The target is profilin from Rhabditomorpha.

Target sequence: MSGWNAYIDNMITAAPSIKRAAIIGSDGSVWARTEADNVFRATDAELKTFVALFDDITNVPSKGADIEGIHYVVPRTEENLIFGKRENTGFFAVKTKSAVLIAVYEGPNEVAATVRNTVESVGGYLLTAGY

Starting minibinder sequence: MEEFFKEITKSGPMNLEEFDEFLRKSIRYFRENGLDVDADLILDKYVEAQGLKSDYGLSDDDLIIFERVFSEEQ

This is the structural model for those sequences.
Amino acid sequence: MSGWNAYIDNMITAAPSIKRAAIIGSDGSVWARTEADNVFRATDAELKTFVALFDDITNVPSKGADIEGIHYVVPRTEENLIFGKRENTGFFAVKTKSAVLIAVYEGPNEVAATVRNTVESVGGYLLTAGY
Amino acid sequence: MEEFFKEITKSGPMNLEEFDEFLRKSIRYFRENGLDVDADLILDKYVEAQGLKSDYGLSDDDLIIFERVFSEEQ
Repeated sequence: MSGWNAYIDNMITAAPSIKRAAIIGSDGSVWARTEADNVFRATDAELKTFVALFDDITNVPSKGADIEGIHYVVPRTEENLIFGKRENTGFFAVKTKSAVLIAVYEGPNEVAATVRNTVESVGGYLLTAGY
Repeated sequence: MEEFFKEITKSGPMNLEEFDEFLRKSIRYFRENGLDVDADLILDKYVEAQGLKSDYGLSDDDLIIFERVFSEEQ
């Protein structure tokens, strides 16, 4: 198990509503992802397009975001945060210095804040480690 | 700008047709005043008008309309 998988495990342990997650390099490469029964499935092209959204953050709400072939409406963005929503699921993506953390969650609206805080907290650990 | 949003949201909660119109009027207001469209502010005003605690409470229909309008007004 790579050291990157521990960050994914920490997110899911802290916020069990997270069903799939990944850590993506700035070039769209997958550093780690959920596997087995909850495989995070996104193409290289999809991930490169997704990471590039952070370079043009003000236009993201008009485009939405595609992850795993699923389209999400993006009602909110911040410099290093994208929130996407679709039906009873959503995602939070947090950009660090070198990487993007993506967590896909399922559940009622009240779980969203916990998911966001968890992803941002793990992103903080990456930043502290120099990433 | 406060005066614009106070006027356009003064009737309180909106149905979906009114939300569509609210979005379009808001986008036009920004453009007519030479401003970059501030989607976050527009959505904040809608969330407030609906009495929602946050945008986490937006319905699927709200989200569909939001993306469609912003895409069409590009």

All structures here are predicted, and the binding outcomes are computed from them rather than measured.

## Variant 1: L43Y and L63I

Q: What happens when the binder takes two swaps, L43Y in helix 3 and L63I in helix 4?

A: It underperforms the starting design by a wide margin in silico. Originally, L43 rests against target P75 and R76, and L63 against target V73, P75 and K85. The variant has no reliable predicted placement. A larger ring or different branching may spoil the fit around the proline, but the effects cannot be separated. The start remains the incumbent, the best design so far.

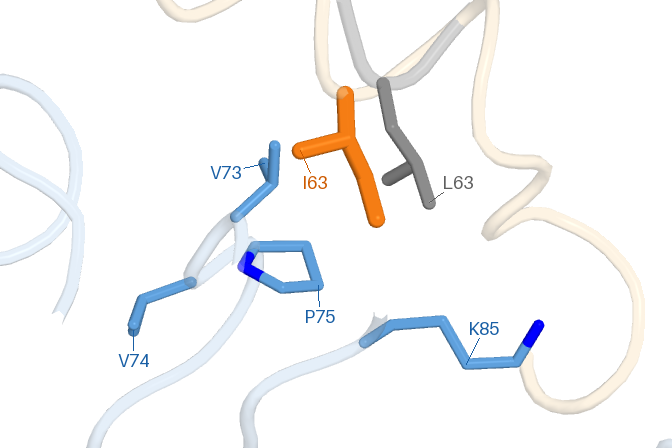
L63I is overlaid on the earlier pose near target V73, V74, P75 and K85, with the old side chain gray, the new one orange and target residues blue. Dashes in these pictures mark polar contacts in a single prediction; the discussion ignores those that don't recur across predictions.

## Variant 2: Y56K

Q: How does Y56K, in a binder loop, fare?

A: In silico, it underperforms badly. Y56 lies against target F83, F92, A112 and A113, and its backbone hydrogen-bonds to target N109. Lysine's contacts are uncertain, but a flexible, charged chain is probably a poor substitute for a ring on this nonpolar patch.

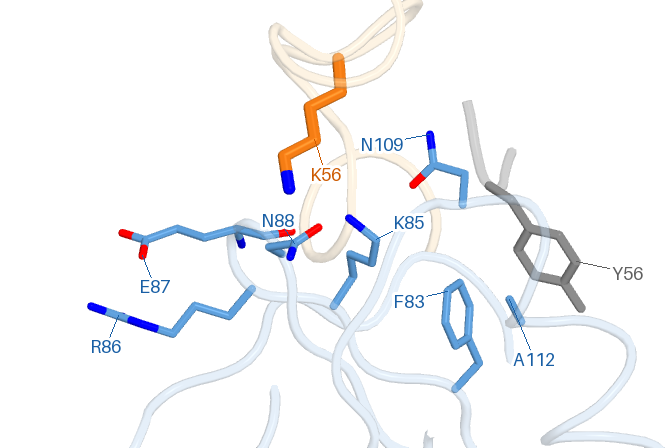
Y56K is laid onto the earlier pose, with target residues including F83, N109 and A112.

## Variant 3: V47L and L63R

Q: What comes of pairing V47L in binder helix 3 with L63R?

A: The pair heavily underperforms the incumbent in silico. V47 has no consistent target contact, whereas L63 meets target V73, P75 and K85. Arginine would bring positive charge to nonpolar surface beside a lysine. That makes L63R the likelier cause, though neither swap is isolated and the modelled complex is unreliable.

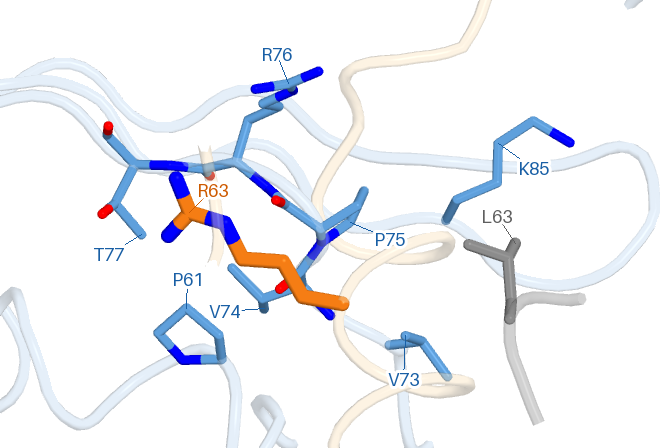
L63R is superimposed on the earlier pose near target V73, P75 and K85.

## Variant 4: L63D and E67T

Q: Suppose binder helix 4 carries both L63D and E67T?

A: This variant greatly underperforms in silico and finds no dependable position. E67 hydrogen-bonds to target H71 and the G64 backbone while leaning on H71 and V73. Threonine may be too short to do the same, and aspartate puts a charge where leucine supplies nonpolar contact. Either could account for the loss.

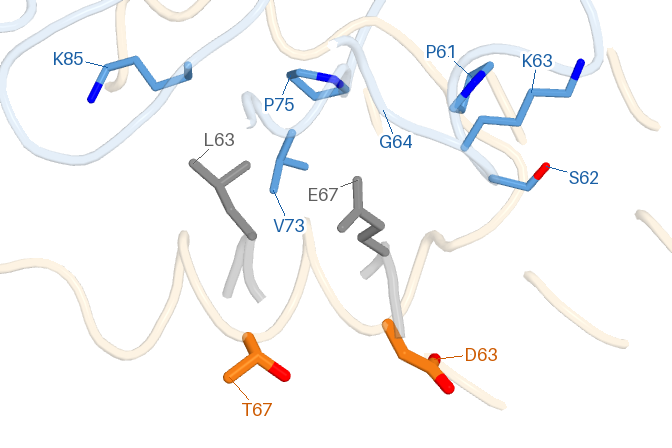
E67T and L63D are overlaid on the earlier pose near target G64, V73, P75 and K85.

## Variant 5: S71T

Q: What does S71T do in binder helix 4?

A: It underperforms the incumbent in silico. S71 only grazes target S62, yet with threonine the binder's placement becomes uncertain. So faint a contact does not explain the result.

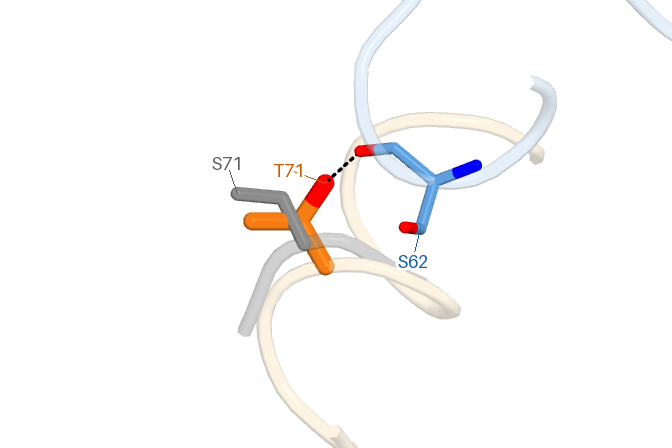
S71T is shown beside target S62.

## Variant 6: Y56I and E67I

Q: How does the binder respond to Y56I together with E67I?

A: It underperforms sharply in silico, leaving its new contacts unresolved. Isoleucine is nonpolar but lacks the broad ring that Y56 sets against target F83 and F92. At binder position 67, it cannot make side-chain hydrogen bonds to target G64 and H71. Both losses plausibly contribute.

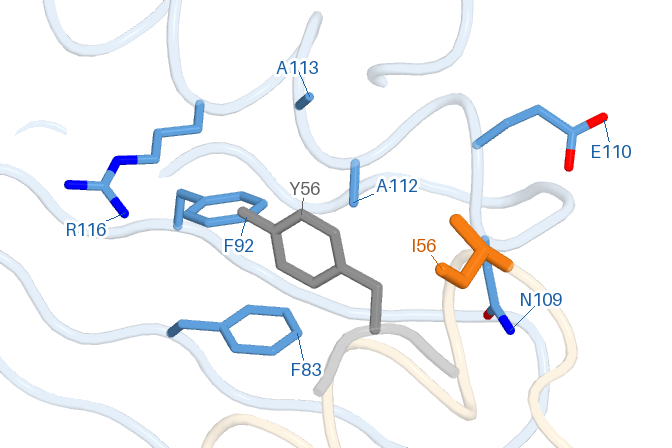
Y56I is laid onto the earlier pose among target F83, F92, A112 and A113.

## Variant 7: E67R

Q: What follows from reversing a binder charge with E67R?

A: The swap underperforms by a large margin in silico. Glutamate can accept hydrogen bonds from target H71 and the G64 backbone, whereas arginine is a longer side chain that donates them. No trustworthy arrangement emerges, but the result suggests that this site prefers an acceptor.

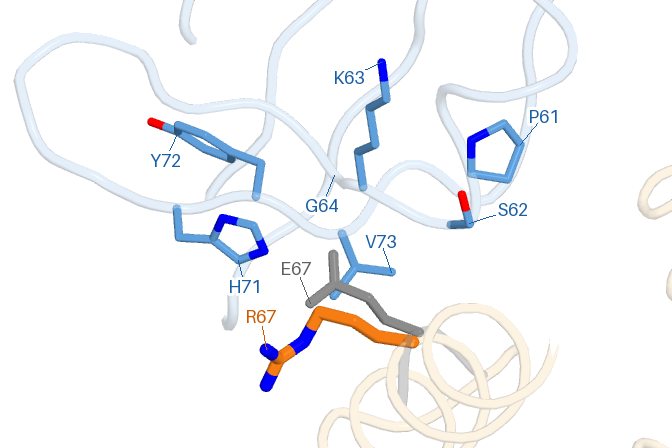
E67R is overlaid on the earlier pose beside target G64, H71 and V73.

## Variant 8: F70Q

Q: Where does F70Q, late in binder helix 4, leave the design?

A: It strongly underperforms the incumbent in silico. F70 covers S62 in a target helix, and the glutamine variant cannot be placed with confidence. Although serine is polar, this spot seems to call for nonpolar packing from the binder.

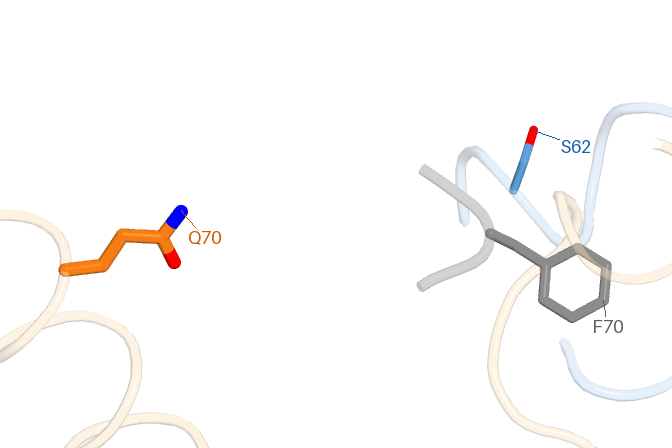
F70Q is superimposed on the earlier pose next to target S62.

## Variant 9: L43F

Q: How does the binder do with L43F?

A: In silico, it underperforms severely. Phenylalanine retains the hydrophobic character that L43 offers target P75 and R76, yet the predicted docking becomes doubtful. Shape probably matters here, and a rigid ring may not fit where leucine does.

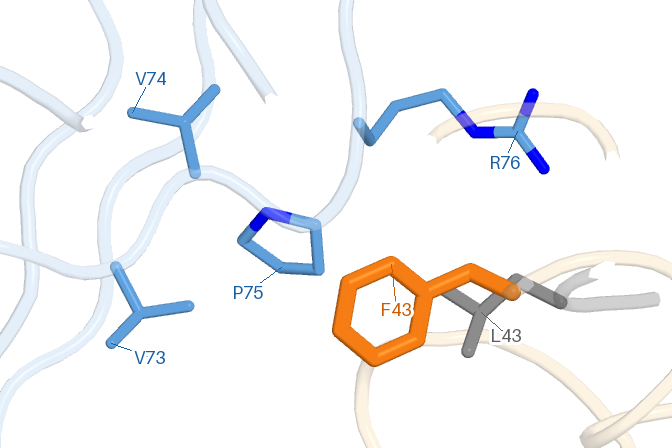
L43F is shown with target V73, V74, P75 and R76.

## Variant 10: G57H

Q: What is the effect of G57H in the binder loop?

A: The variant underperforms greatly in silico and has no clear placement. G57 merely brushes target N109, so its contacts explain little. Histidine's ring might crowd the loop that presents binder Y56.

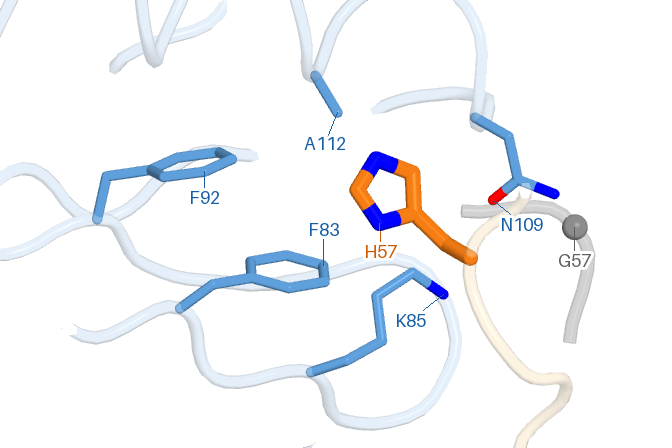
G57H is overlaid on the earlier pose near target F83, F92 and N109.

## Variant 11: F70L

Q: What happens with F70L in binder helix 4?

A: It outperforms the incumbent in silico. L70 keeps the contact with target S62 and adds one with P61, whose nonpolar ring suits leucine. Taken with F70Q, this suggests that the position needs a hydrophobic side chain, though not necessarily an aromatic one. F70L is carried forward.

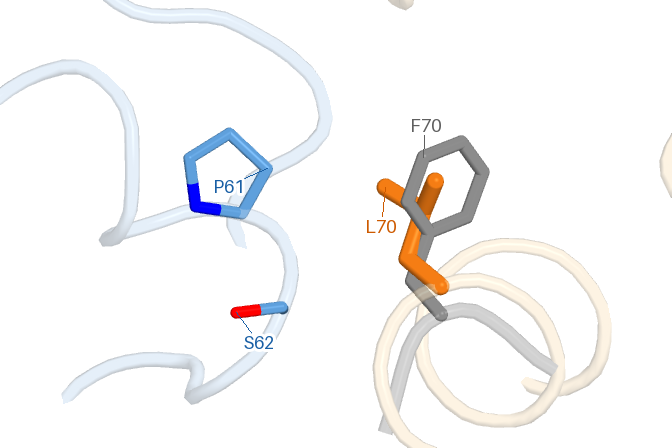
F70L is shown beside target P61 and S62.

## Variant 12: L43E

Q: With L70 in place, how does the binder take L43E?

A: It underperforms the new incumbent by far in silico. Glutamate could in principle pair with target R76, but no credible complex is predicted. Losing leucine's nonpolar contact with target P75 probably outweighs any charge attraction.

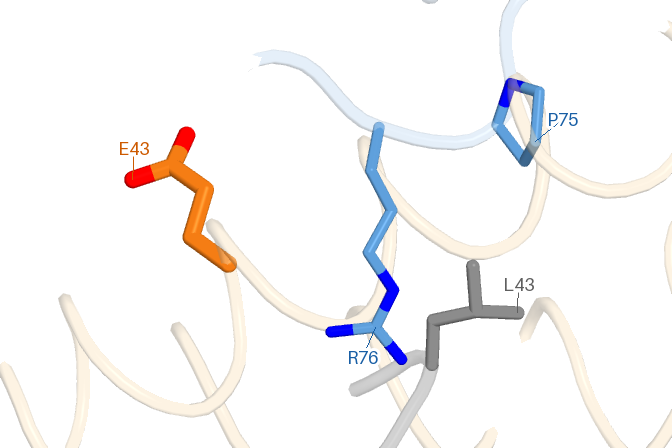
L43E is laid onto the earlier pose by target P75 and R76.

## Variant 13: L43Q

Q: What about the uncharged swap L43Q at the same binder position?

A: This also underperforms heavily in silico, with an uncertain placement. Negative charge alone therefore seems not to explain L43E. With two polar replacements and phenylalanine each losing, the surface at target P75 appears to favor a compact aliphatic partner.

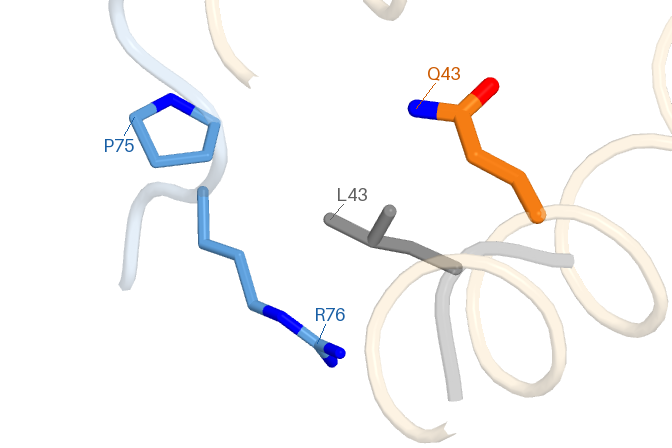
L43Q is overlaid on the earlier pose by target P75 and R76.

## Variant 14: D40E and E67Q

Q: How do D40E in binder helix 3 and E67Q fare together?

A: The combination underperforms in silico. In the incumbent, D40 makes a backbone hydrogen bond to target R76; E40 instead lies against R76 and bonds to the target T77 backbone. Q67 keeps the bond to target H71 and the contact with V73, but stops packing against H71 and shifts its other bond from the G64 backbone to that of K63. Binder D55 also loses its packing against target R76. Which rearrangement costs most is unclear, and neither swap is kept.

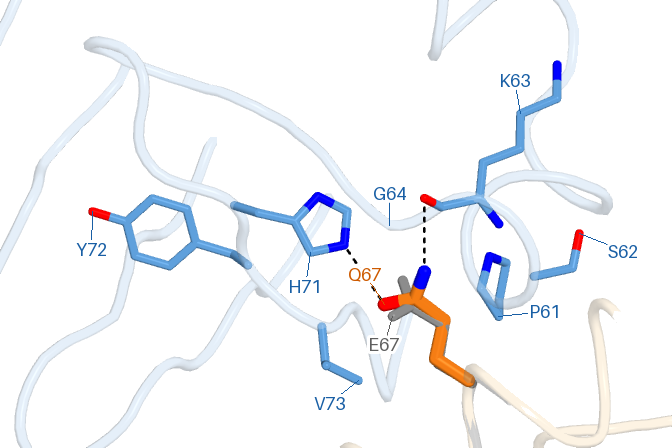
E67Q is shown with target K63, G64, H71 and V73.

## Variant 15: G57N and E67D

Q: What results when the binder combines G57N and E67D?

A: In silico the pair underperforms drastically, and its contacts cannot be assigned. Aspartate keeps E67's charge but is one carbon shorter, so it may not reach target G64 and H71. An effect of the loop swap near target N109 cannot be excluded.

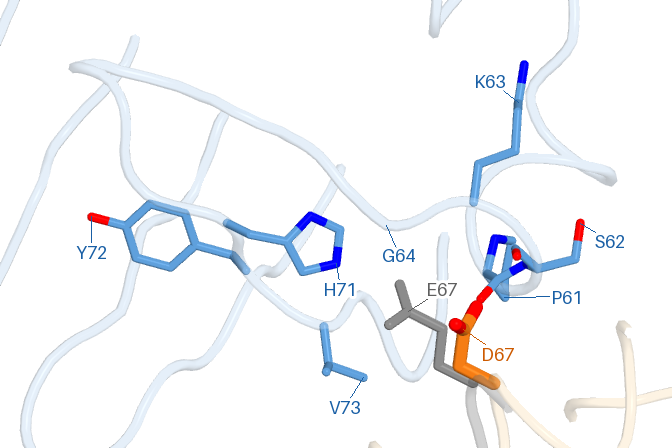
E67D is superimposed on the earlier pose near target G64, H71 and V73.

## Variant 16: L63Y

Q: How does the single binder swap L63Y compare with the incumbent?

A: It underperforms by a wide margin in silico. L63 nestles among target V73, P75 and K85, and tyrosine may be too bulky or too polar for that space. Without a reliable model of the variant, this remains an inference.

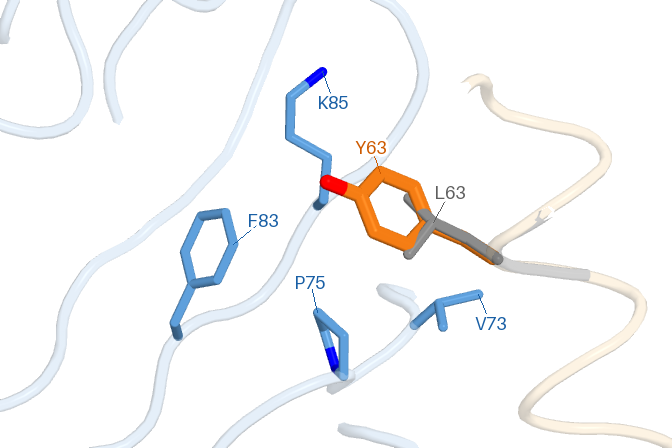
L63Y is shown among target V73, P75, F83 and K85.

## Variant 17: D40N

Q: What does removing a binder charge with D40N do?

A: The variant outperforms the incumbent by a wide margin in silico. Position 40 trades its backbone hydrogen bond to target R76 for a bond to the target T77 backbone. Binder A39 gains contact with target P61, while binder D55 stops packing against R76. Unlike aspartate, asparagine can donate a side-chain hydrogen bond, which may help seat helix 3 along this target loop. D40N joins F70L in the incumbent.

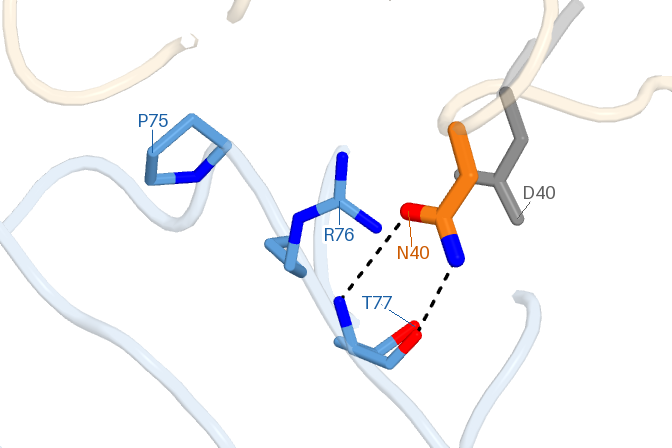
D40N is shown beside target P75, R76 and T77.

## Variant 18: D55I and G57D

Q: How does the binder loop respond to D55I with G57D?

A: Together they outperform the incumbent in silico, and both are kept. I55 gives up D55's salt bridge to target R76 and settles against R76 and F83, while D57, like glycine, only skims target N109. Binder N40 gains a hydrogen bond to R76, and binder D60 loses one to the target E87 backbone. Broader nonpolar contact may explain the gain, but neither swap is tested alone.

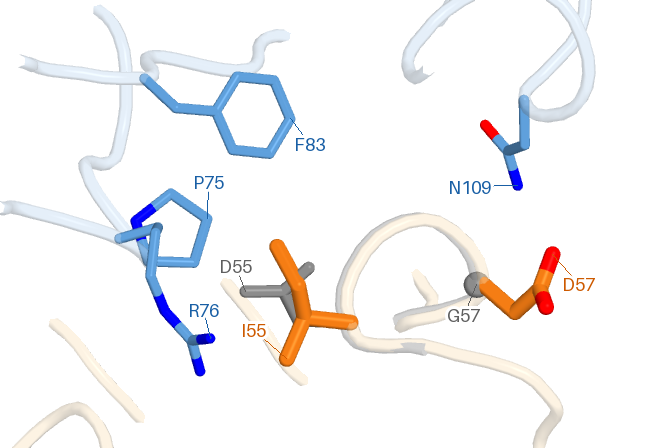
D55I and G57D are shown with target P75, R76, F83 and N109.

## What the predictions favor

The best design overall is variant 18, which carries D40N, D55I, G57D and F70L. It far outperforms the start in silico, and its interface is predicted with confidence.

Final sequence: MEEFFKEITKSGPMNLEEFDEFLRKSIRYFRENGLDVDANLILDKYVEAQGLKSIYDLSDDDLIIFERVLSEEQ

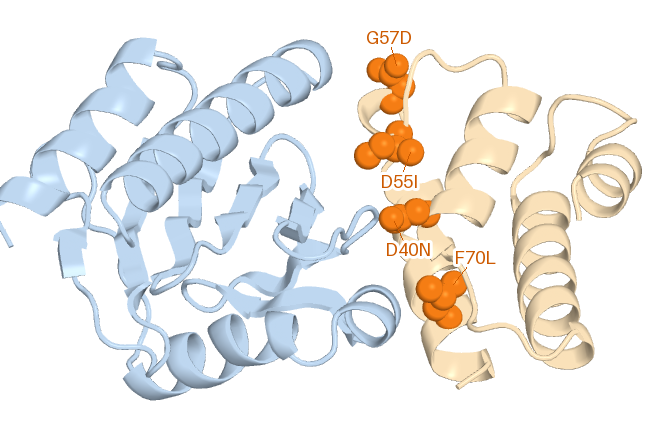
The final complex shows the target in pale blue and the binder in pale orange, with side chains that differ from the start as orange spheres.

The predictions favor a closely fitted nonpolar core around two target prolines. Binder L43, L63 and F66 surround P75, while binder A39, F66 and L70 meet P61. Leucine is the best residue tried at 43, 63 and 70. In the binder loop, aromatic Y56 covers target F83, F92, A112 and A113, with I55 extending the nonpolar contact.

Among polar contacts, the models favor glutamate at binder position 67, reaching target G64 and H71, and asparagine at 40, bonding to target R76 and T77. Binder D44 forms a salt bridge with R76 and binder Q74 bonds to target S62, though neither is varied.

The predictions argue against aromatic rings at binder positions 43 and 63, polar side chains at 43 and 70, positive charge at 56 and 67, histidine at 57 and threonine at 71. Shortening E67 also looks unfavorable, although that evidence comes only from paired swaps.